The target is the long form of the type VI secretion system protein TssL from Sulfitobacter sediminilitoris.

Target sequence: MIDSGPVAALQRRAPPPPPAPPAPAEEVRLQKVVTFLQKEIDEGIVNVFQKGNTLVIRIAGSNMFGSGSDQLTDDFIEPIARVANALNEEPGPVIITGHSDNVPIKSSRFPSNMHLSLARAKSVMASMAKTIQDPNRLTAEGRAEKEPIADNSTREGRAKNRRIEVLLVQEAS

Starting minibinder: QSVFDRFPERIRRYARAFVRRLREVGSPNVEPSPEEKRQLLQNFADQKNPGGKYSPEDILRMLRELQ

Predicted starting complex, target first:
């Protein structure tokens, strides 16, 4: 027979956690977008997270474009349409940001990584515009190598830095 | 009179969001240079003034005032 009455009261009496505060609107939006894009997240194609007041949809971009190219590969047309559909459910301005690694590009078509990253962002924007209900929400920008997320000294880190970030910016009140 | 008053609220909302994006770019070690900021602001203005309804100079002025 278990002497059961006070045993439950004696288990781990670290202070109970305080009640969770109500989720901010940003966390609710994040959860909705993550749920919608769960397939693409599980496939490793996108990562979704909050940065300040901005929801970030990061698209792993190493295979999205050929070397030195701004032409979107066919395999990414569907994932980009899925991202656009996720944004149809969530209002606000959208900024599409192209990022490179730190290896300088030198071509007559793209004189710098800034030119290449902007052109790549514009290609993604053009593809999203085919699916998003209000294309005027979209703005493209290039950031070149200025915002690394991984170590540029390794091949793997450079591949992670070659990416597109789709930013859903929450308006200030 | 402020250049701001010439723009519909929809445009001003996008402008505020874009400027906030520029601020969030930065760790202190990677702040965009003044020239990079100018290029980003010009690119935004070029994309948001289709048909030339607002002067490019007024759009750039609005964006600079939000910084």
């Amino acid at each position: 027979m278990i002497d059961s009455g006070p045993v439950a009261a004696l288990q781990r009496r670290a202070p109970p956690p305080p009640p969770a505060p109500p989720a901010p609107a940003e966390e609710v939006r994040l959860q909705k977008v993550v749920t919608f894009l769960q397939k693409e997240i599980d496939e490793g194609i996108v990562n979704v997270f909050q940065k300040g007041n901005t929801l970030v949809i990061r698209i792993a971009g190493s295979n999205m474009f050929g070397s030195g190219s701004d032409q979107l590969t066919d395999d990414f047309i569907e994932p980009i349409a899925r991202v656009a559909n996720a944004l149809n459910e969530e209002p606000g301005p959208v900024i599409i940001t192209g990022h490179s690694d730190n290896v300088p590009i030198k071509s007559s078509r793209f004189p710098s990584n800034m030119h290449l990253s902007l052109a790549r962002a514009k290609s993604v924007m053009a593809s999203m515009a085919k699916t998003i209900q209000d294309p005027n929400r979209l703005t493209a920008e290039g950031r070149a190598e200025k915002e690394p997320i991984a170590d540029n000294s390794t091949r793997e880190g450079r591949a992670k830095n070659r990416r597109i970030e789709v930013l859903l910016v929450q308006e200030a009140s | 009179q402020s250049v701001f008053d010439r723009f519909p609220e929809r445009i001003r909302r996008y402008a505020r969001a874009f400027v906030r994006r520029l601020r969030e770019v930065g760790s202190p070690n990677v702040e965009p240079s003044p020239e990079e900021k100018r290029q980003l602001l010009q690119n935004f203005a070029d994309q948001k003034n289709p048909g030339g309804k607002y002067s490019p100079e007024d759009i750039l002025r609005m964006l600079r005032e939000l910084q």

Every structure and binding effect described here is a computed prediction, not a measurement.

## Trial 1: Glu36Gln and Leu40Asn

The starting design is the first reference. In its second helix, Glu36 forms a salt bridge with target Lys146, and Leu40 grazes target Glu141, Gly142 and Arg143. With both replaced, the binder is predicted to bind far worse. It cannot be placed reliably on the target, so any reason is an inference: losing the charge, the hydrophobic side chain or both may be costly.

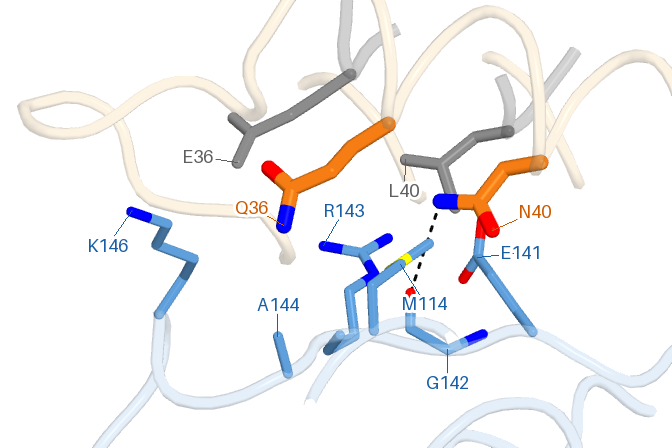
Leu40Asn and Glu36Gln, with old side chains in gray, new ones in orange, and target residues including Gly142 and Lys146 in blue. Each close-up shows one of several predicted models, with close polar atoms joined by dashes; the text goes by what most predictions agree on, which may be fewer bonds.

## Trial 2: Arg23Leu and Lys48Phe

Binder Arg23, in the first helix, has no lasting target contact, while Lys48, in the second, hydrogen-bonds to target Thr139 and the backbone of Asn136 and Leu138. Predicted binding is much worse, with no dependable model of the complex. Phenylalanine cannot make those hydrogen bonds, so it is the likelier cause.

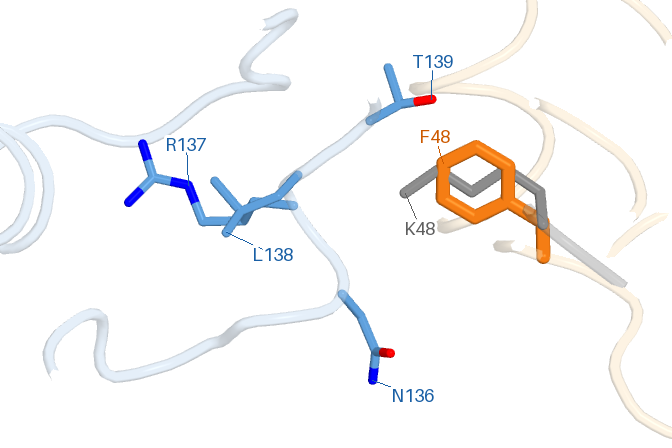
Lys48Phe with target Asn136, Leu138 and Thr139.

## Trial 3: Arg21Ser and Val25Leu

In the binder's first helix, Arg21 lies against target Ile95 and Leu167 and forms salt bridges with Glu141 and Glu147, close to the like charge of Arg143. Val25, in the binder's loop, touches target Glu147. The variant is predicted to bind about as well as the reference, which stays.

Ser21 hydrogen-bonds to target Glu141 and Arg143, and Leu25 reaches target Lys51, Thr54 and Leu167. These contacts and reduced repulsion may offset the lost salt bridges.

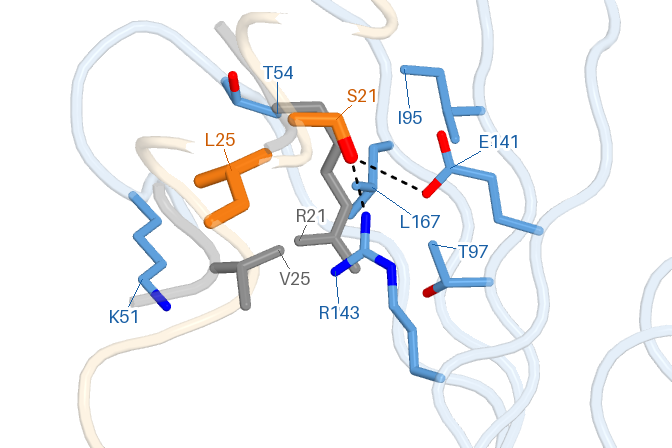
Arg21Ser and Val25Leu with target Lys51, Thr54, Glu141, Arg143 and Leu167.

## Trial 4: Arg20Trp and Gln47Phe

Both original residues hydrogen-bond to the target's backbone, first-helix Arg20 at Gln170 and second-helix Gln47 at Ala140. The aromatic pair is predicted to bind far worse, and its placement is uncertain. Bulky rings may be poor substitutes for flexible polar side chains that can reach a backbone.

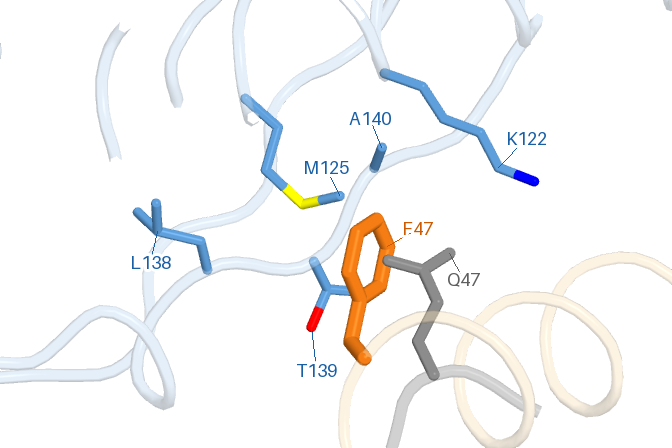
Gln47Phe, overlaid on the reference pose, with target Met125, Thr139 and Ala140.

## Trial 5: Ala17Ile and Arg21Thr

Binder Ala17 rests on target Pro93 and Val169, one helical turn from Arg21 and its salt bridges. Replacing both makes predicted binding worse. No reliable complex shows why, and since serine was tolerated at 21 alongside Leu25, losing arginine is not an obvious explanation.

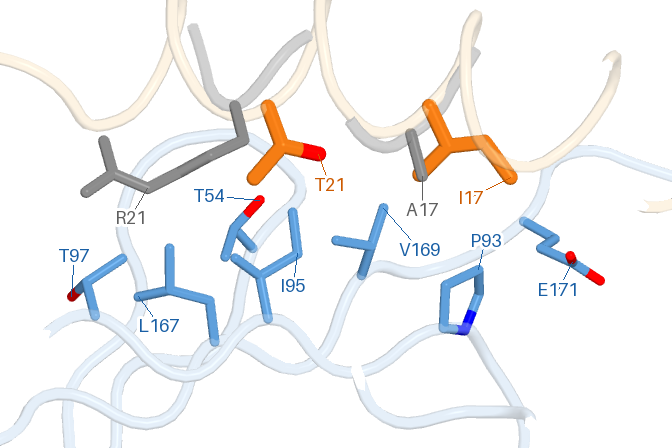
Arg21Thr and Ala17Ile with target Pro93, Ile95, Leu167 and Val169.

## Trial 6: Phe18Tyr and Glu36Ala

Phe18, in the binder's first helix, brushes target Ile95 and Glu141, while Glu36 pairs with target Lys146. This variant is predicted to bind worse. Its contacts are unresolved, but alanine cannot keep the salt bridge, and tyrosine's added hydroxyl may also contribute.

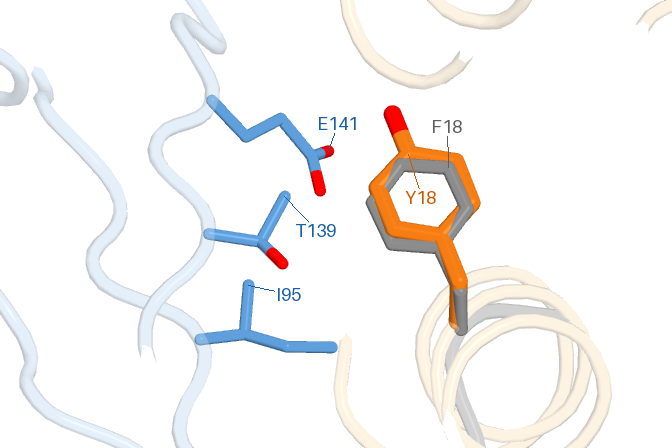
Phe18Tyr with target Ile95, Thr139 and Glu141.

## Trial 7: Phe18Gln and Glu36Asp

The binder's lightly engaged Phe18 becomes polar, and its salt-bridging Glu36 is shortened. The prediction is worse binding, with no clear placement. Aspartate keeps the charge, so suspicion leans toward the lost ring, which might support the binder's own fold.

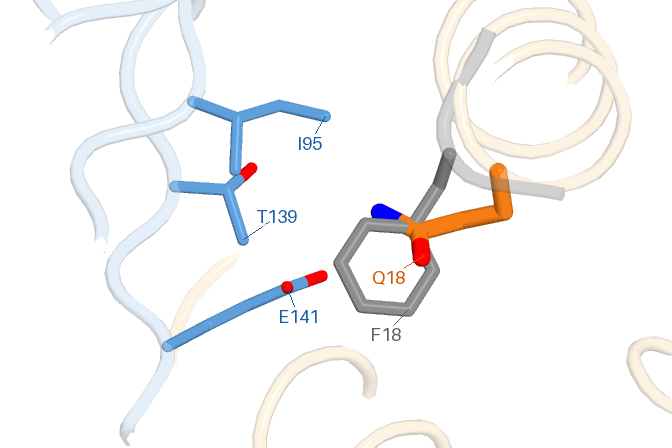
Phe18Gln with target Ile95, Thr139 and Glu141.

## Trial 8: Val25Asn and Leu40Asp

Binder Val25 contacts target Glu147, and Leu40 skims the target from Glu141 to Arg143. Together the replacements are predicted to bind far worse, leaving no trustworthy complex. As in trial 1, a polar residue at 40 may remove useful hydrophobic packing, and aspartate could also repel target Glu141.

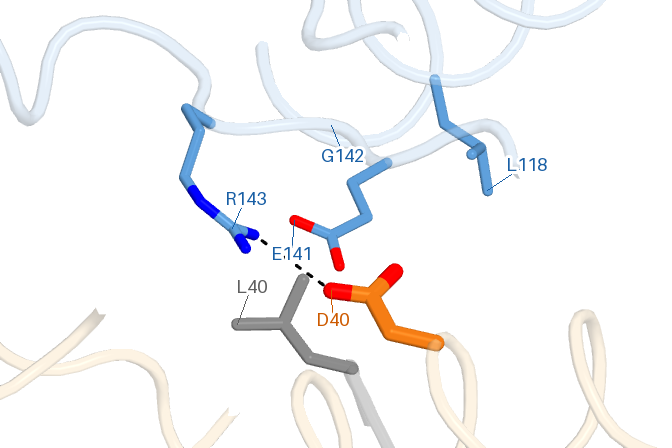
Leu40Asp with target Leu118, Glu141, Gly142 and Arg143.

## Trial 9: Arg13Lys and Tyr14Asp

In the binder's first helix, Arg13 forms a salt bridge with target Glu171, and Tyr14 lies against target Pro93, Asn136 and Arg137. The variant is predicted to bind far better and becomes the reference, carrying both replacements forward.

Lys13 keeps the salt bridge, while Asp14 only grazes the target. Binder Arg10 now touches target Asn136, and Glu36 touches target Met114. Removing the ring may let the helices settle differently, and an acid may suit nearby target Arg137. Still, the contacts do not readily explain so large a gain, and neither replacement is tested alone.

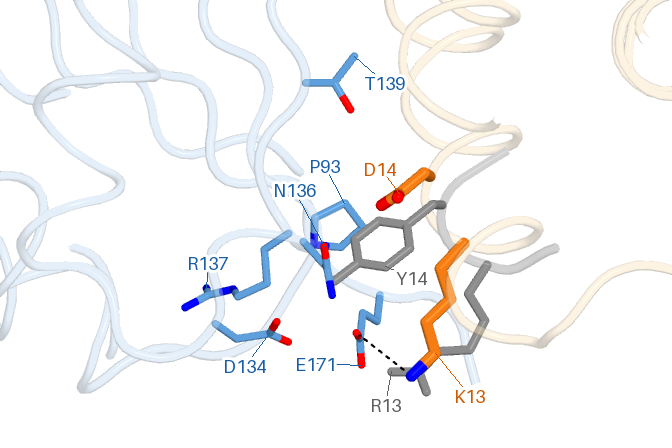
Tyr14Asp and Arg13Lys with target Pro93, Asn136, Arg137 and Glu171.

## Trial 10: Arg20Tyr and Asn43Lys

Binder Arg20 now only brushes target Asn53 and Val169. Asn43, in the second helix, rests on target Leu118 and hydrogen-bonds to the backbone of Ala140. Predicted binding becomes far worse, and the binder's position is unclear. Lysine may be too long to preserve that bond and could repel target Lys122.

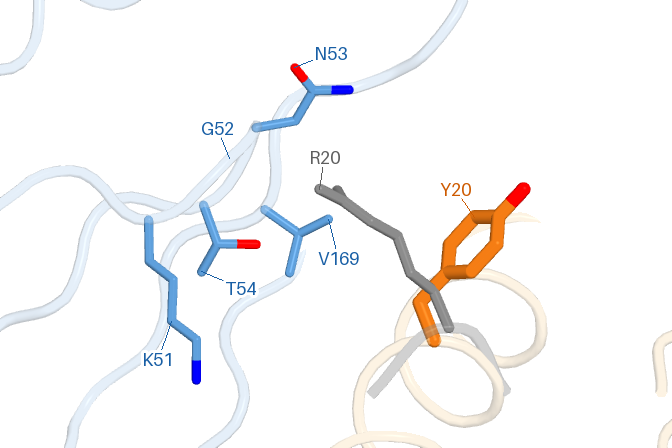
Arg20Tyr, overlaid on the reference pose, with target Asn53, Thr54 and Val169.

## Trial 11: Arg20Ser and Lys48Gln

These replacements remove the binder's marginal Arg20 and its Lys48, which hydrogen-bonds to target Asn136, Leu138 and Thr139. The result is predicted to bind much worse, without a dependable complex. Glutamine can donate hydrogen bonds, so lysine's charge or reach may be what matters.

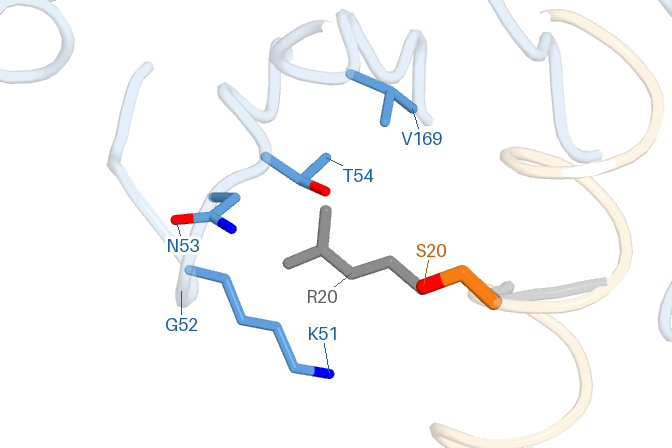
Arg20Ser, overlaid on the reference pose, with target Asn53, Thr54 and Val169.

## Trial 12: Glu24Asp and Glu36Asp

Glu24, ending the binder's first helix, hardly reaches target Thr54, while Glu36 contacts target Met114 and Lys146. Shortening both leaves predicted binding essentially unchanged, and the reference stays.

Asp24 makes no lasting contact, but Asp36 keeps both the packing and the salt bridge. Charge seems more important than length at 36, which also points toward Phe18Gln as the problem in trial 7.

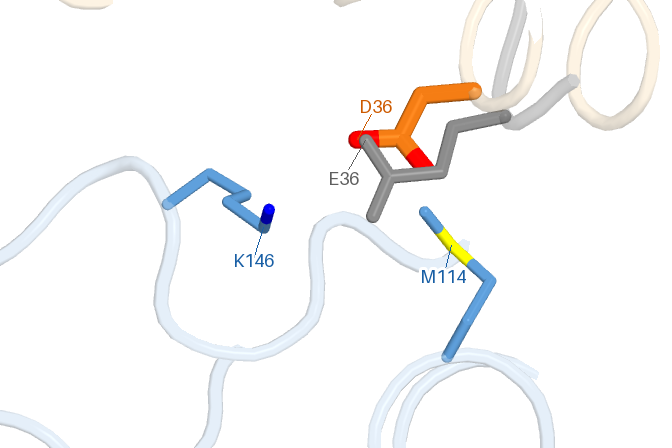
Glu36Asp with target Met114 and Lys146.

## Trial 13: Gln39Tyr and Lys48Asn

In the binder's second helix, Gln39 grazes target Met114, and Lys48 makes its hydrogen bonds around target Thr139. This pair is predicted to bind far worse.

Tyr39 lies against target Met114, His115 and Leu118, but Asn48 loses steady contact. The binder shifts, taking Ala17 off target Pro93 and Val169 and breaking Arg21's salt bridge to target Glu147. Given trials 2 and 11, the missing lysine is the likelier cause.

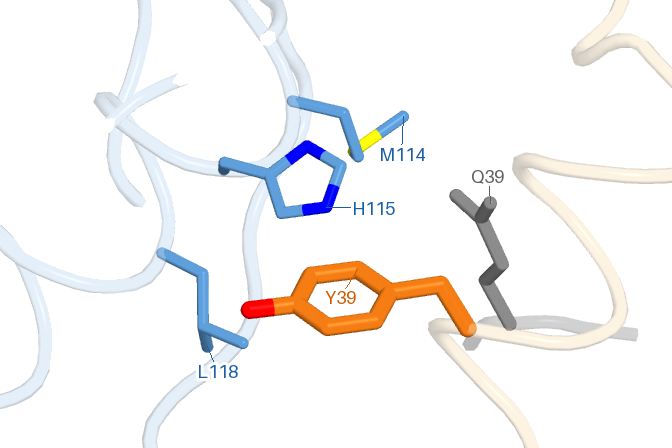
Gln39Tyr with target Met114, His115 and Leu118.

## Trial 14: Glu36Tyr and Asn43Lys

Binder Glu36 pairs with target Lys146, and Asn43 bonds to the target backbone at Ala140. Far worse binding is predicted, with no reliable placement. Removing an acid and adding a base probably suits this surface poorly, given target Lys122 and Lys146.

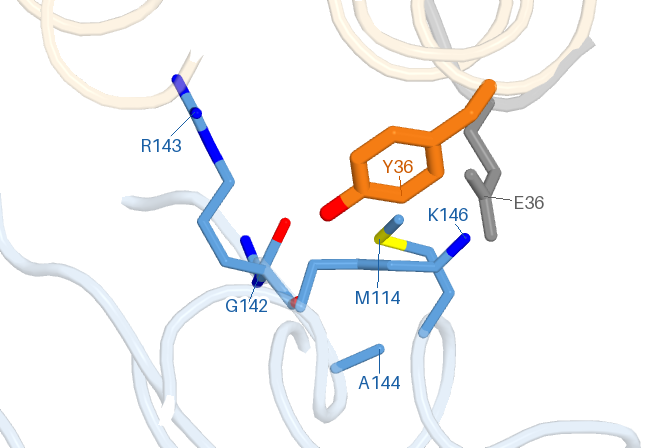
Glu36Tyr, overlaid on the reference pose, with target Met114, Arg143 and Lys146.

## Trial 15: Ala17Met and Asn43Ser

Binder Ala17 offers just a methyl group to target Pro93 and Val169, while Asn43 contacts target Leu118 and Ala140. The variant is predicted to bind better, and both replacements enter the reference.

Met17 extends the hydrophobic contact to target Ile95. Ser43 stays on target Leu118 and trades the backbone hydrogen bond for one to Lys122. Elsewhere, binder Phe18, Gly26 and Gln39 gain contacts, while Lys13 and Arg21 lose some. Fuller coverage of the hydrophobic patch plausibly helps, though either replacement could contribute.

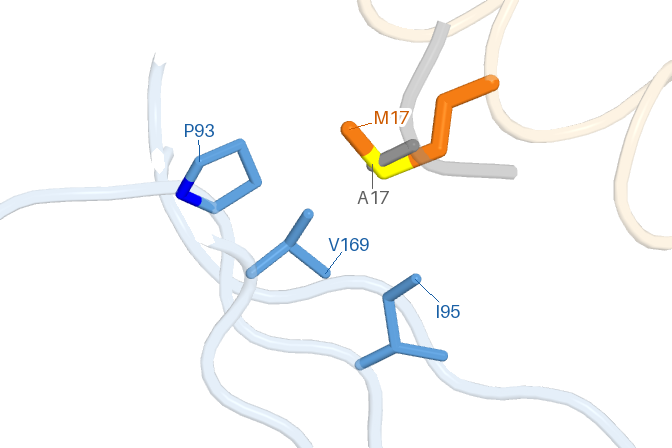
Ala17Met with target Pro93, Ile95 and Val169.

## Trial 16: Glu36Asn and Ser43Val

Both binder residues engage target lysines, Glu36 by a salt bridge to Lys146 and Ser43 by a hydrogen bond to Lys122. Their replacements are predicted to bind far worse. The complex is uncertain, but asparagine lacks the charge and valine the hydroxyl, and either loss could matter.

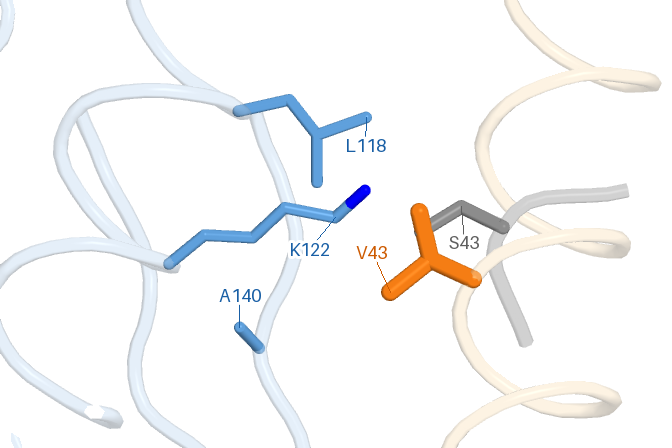
Ser43Val with target Leu118, Lys122 and Ala140.

## Trial 17: Met17Ile and Ser43Asn

Binder Met17 covers target Pro93, Ile95 and Val169, and Ser43 contacts target Leu118 and Lys122. The variant is predicted to bind about equally well, so the reference stands.

Ile17 touches target Pro93, Val169 and Glu171, and Asn43 regains the backbone bond to target Ala140. This design differs from the trial 9 reference only at 17, suggesting that a larger hydrophobic residue there explains much of trial 15's gain.

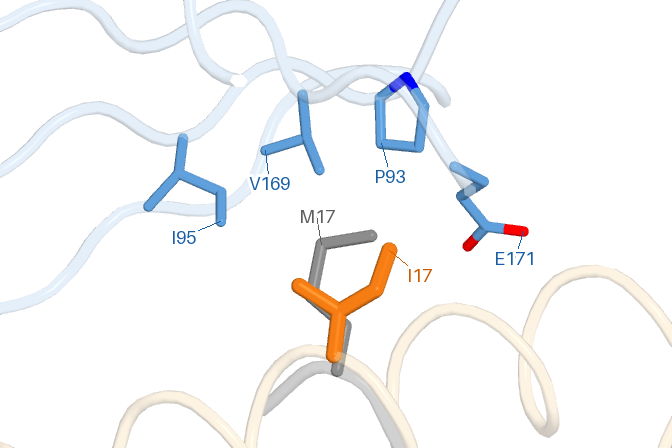
Met17Ile with target Pro93, Ile95, Val169 and Glu171.

## What this target wants

The best design comes from trial 15. It carries Arg13Lys, Tyr14Asp, Ala17Met and Asn43Ser, has a confidently modelled interface, and is predicted to bind far better than the start.

Final sequence: QSVFDRFPERIRKDARMFVRRLREVGSPNVEPSPEEKRQLLQSFADQKNPGGKYSPEDILRMLRELQ

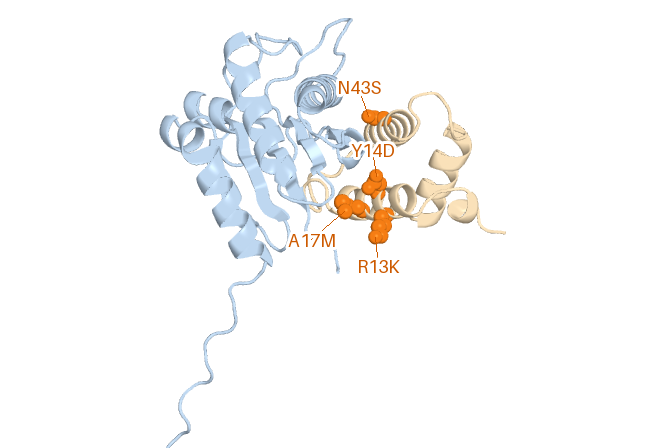
The final complex, with the target pale blue, the binder pale orange and side chains that differ from the start as orange spheres.

On the binder's first helix, the predictions favor methionine or isoleucine at 17, against the target's hydrophobic patch around Pro93 and Val169. They strongly favor Lys13 and Asp14 as a pair, though neither is a prominent final contact. Arg21 pairs with target Glu141, but serine is tolerated alongside Leu25.

On the second helix, they favor an acid at 36 for target Lys146, serine or asparagine at 43 beside target Leu118, glutamine at 47 for the target's Ala140 backbone, and lysine at 48 for target Thr139.

They disfavor replacing binder Lys48, neutralizing 36, making 40 polar, putting lysine or valine at 43, and exchanging Phe18 or Gln47 for the residues tried. Because the replacements come in pairs, these warnings are firmest where different variants agree, especially at 36 and 48.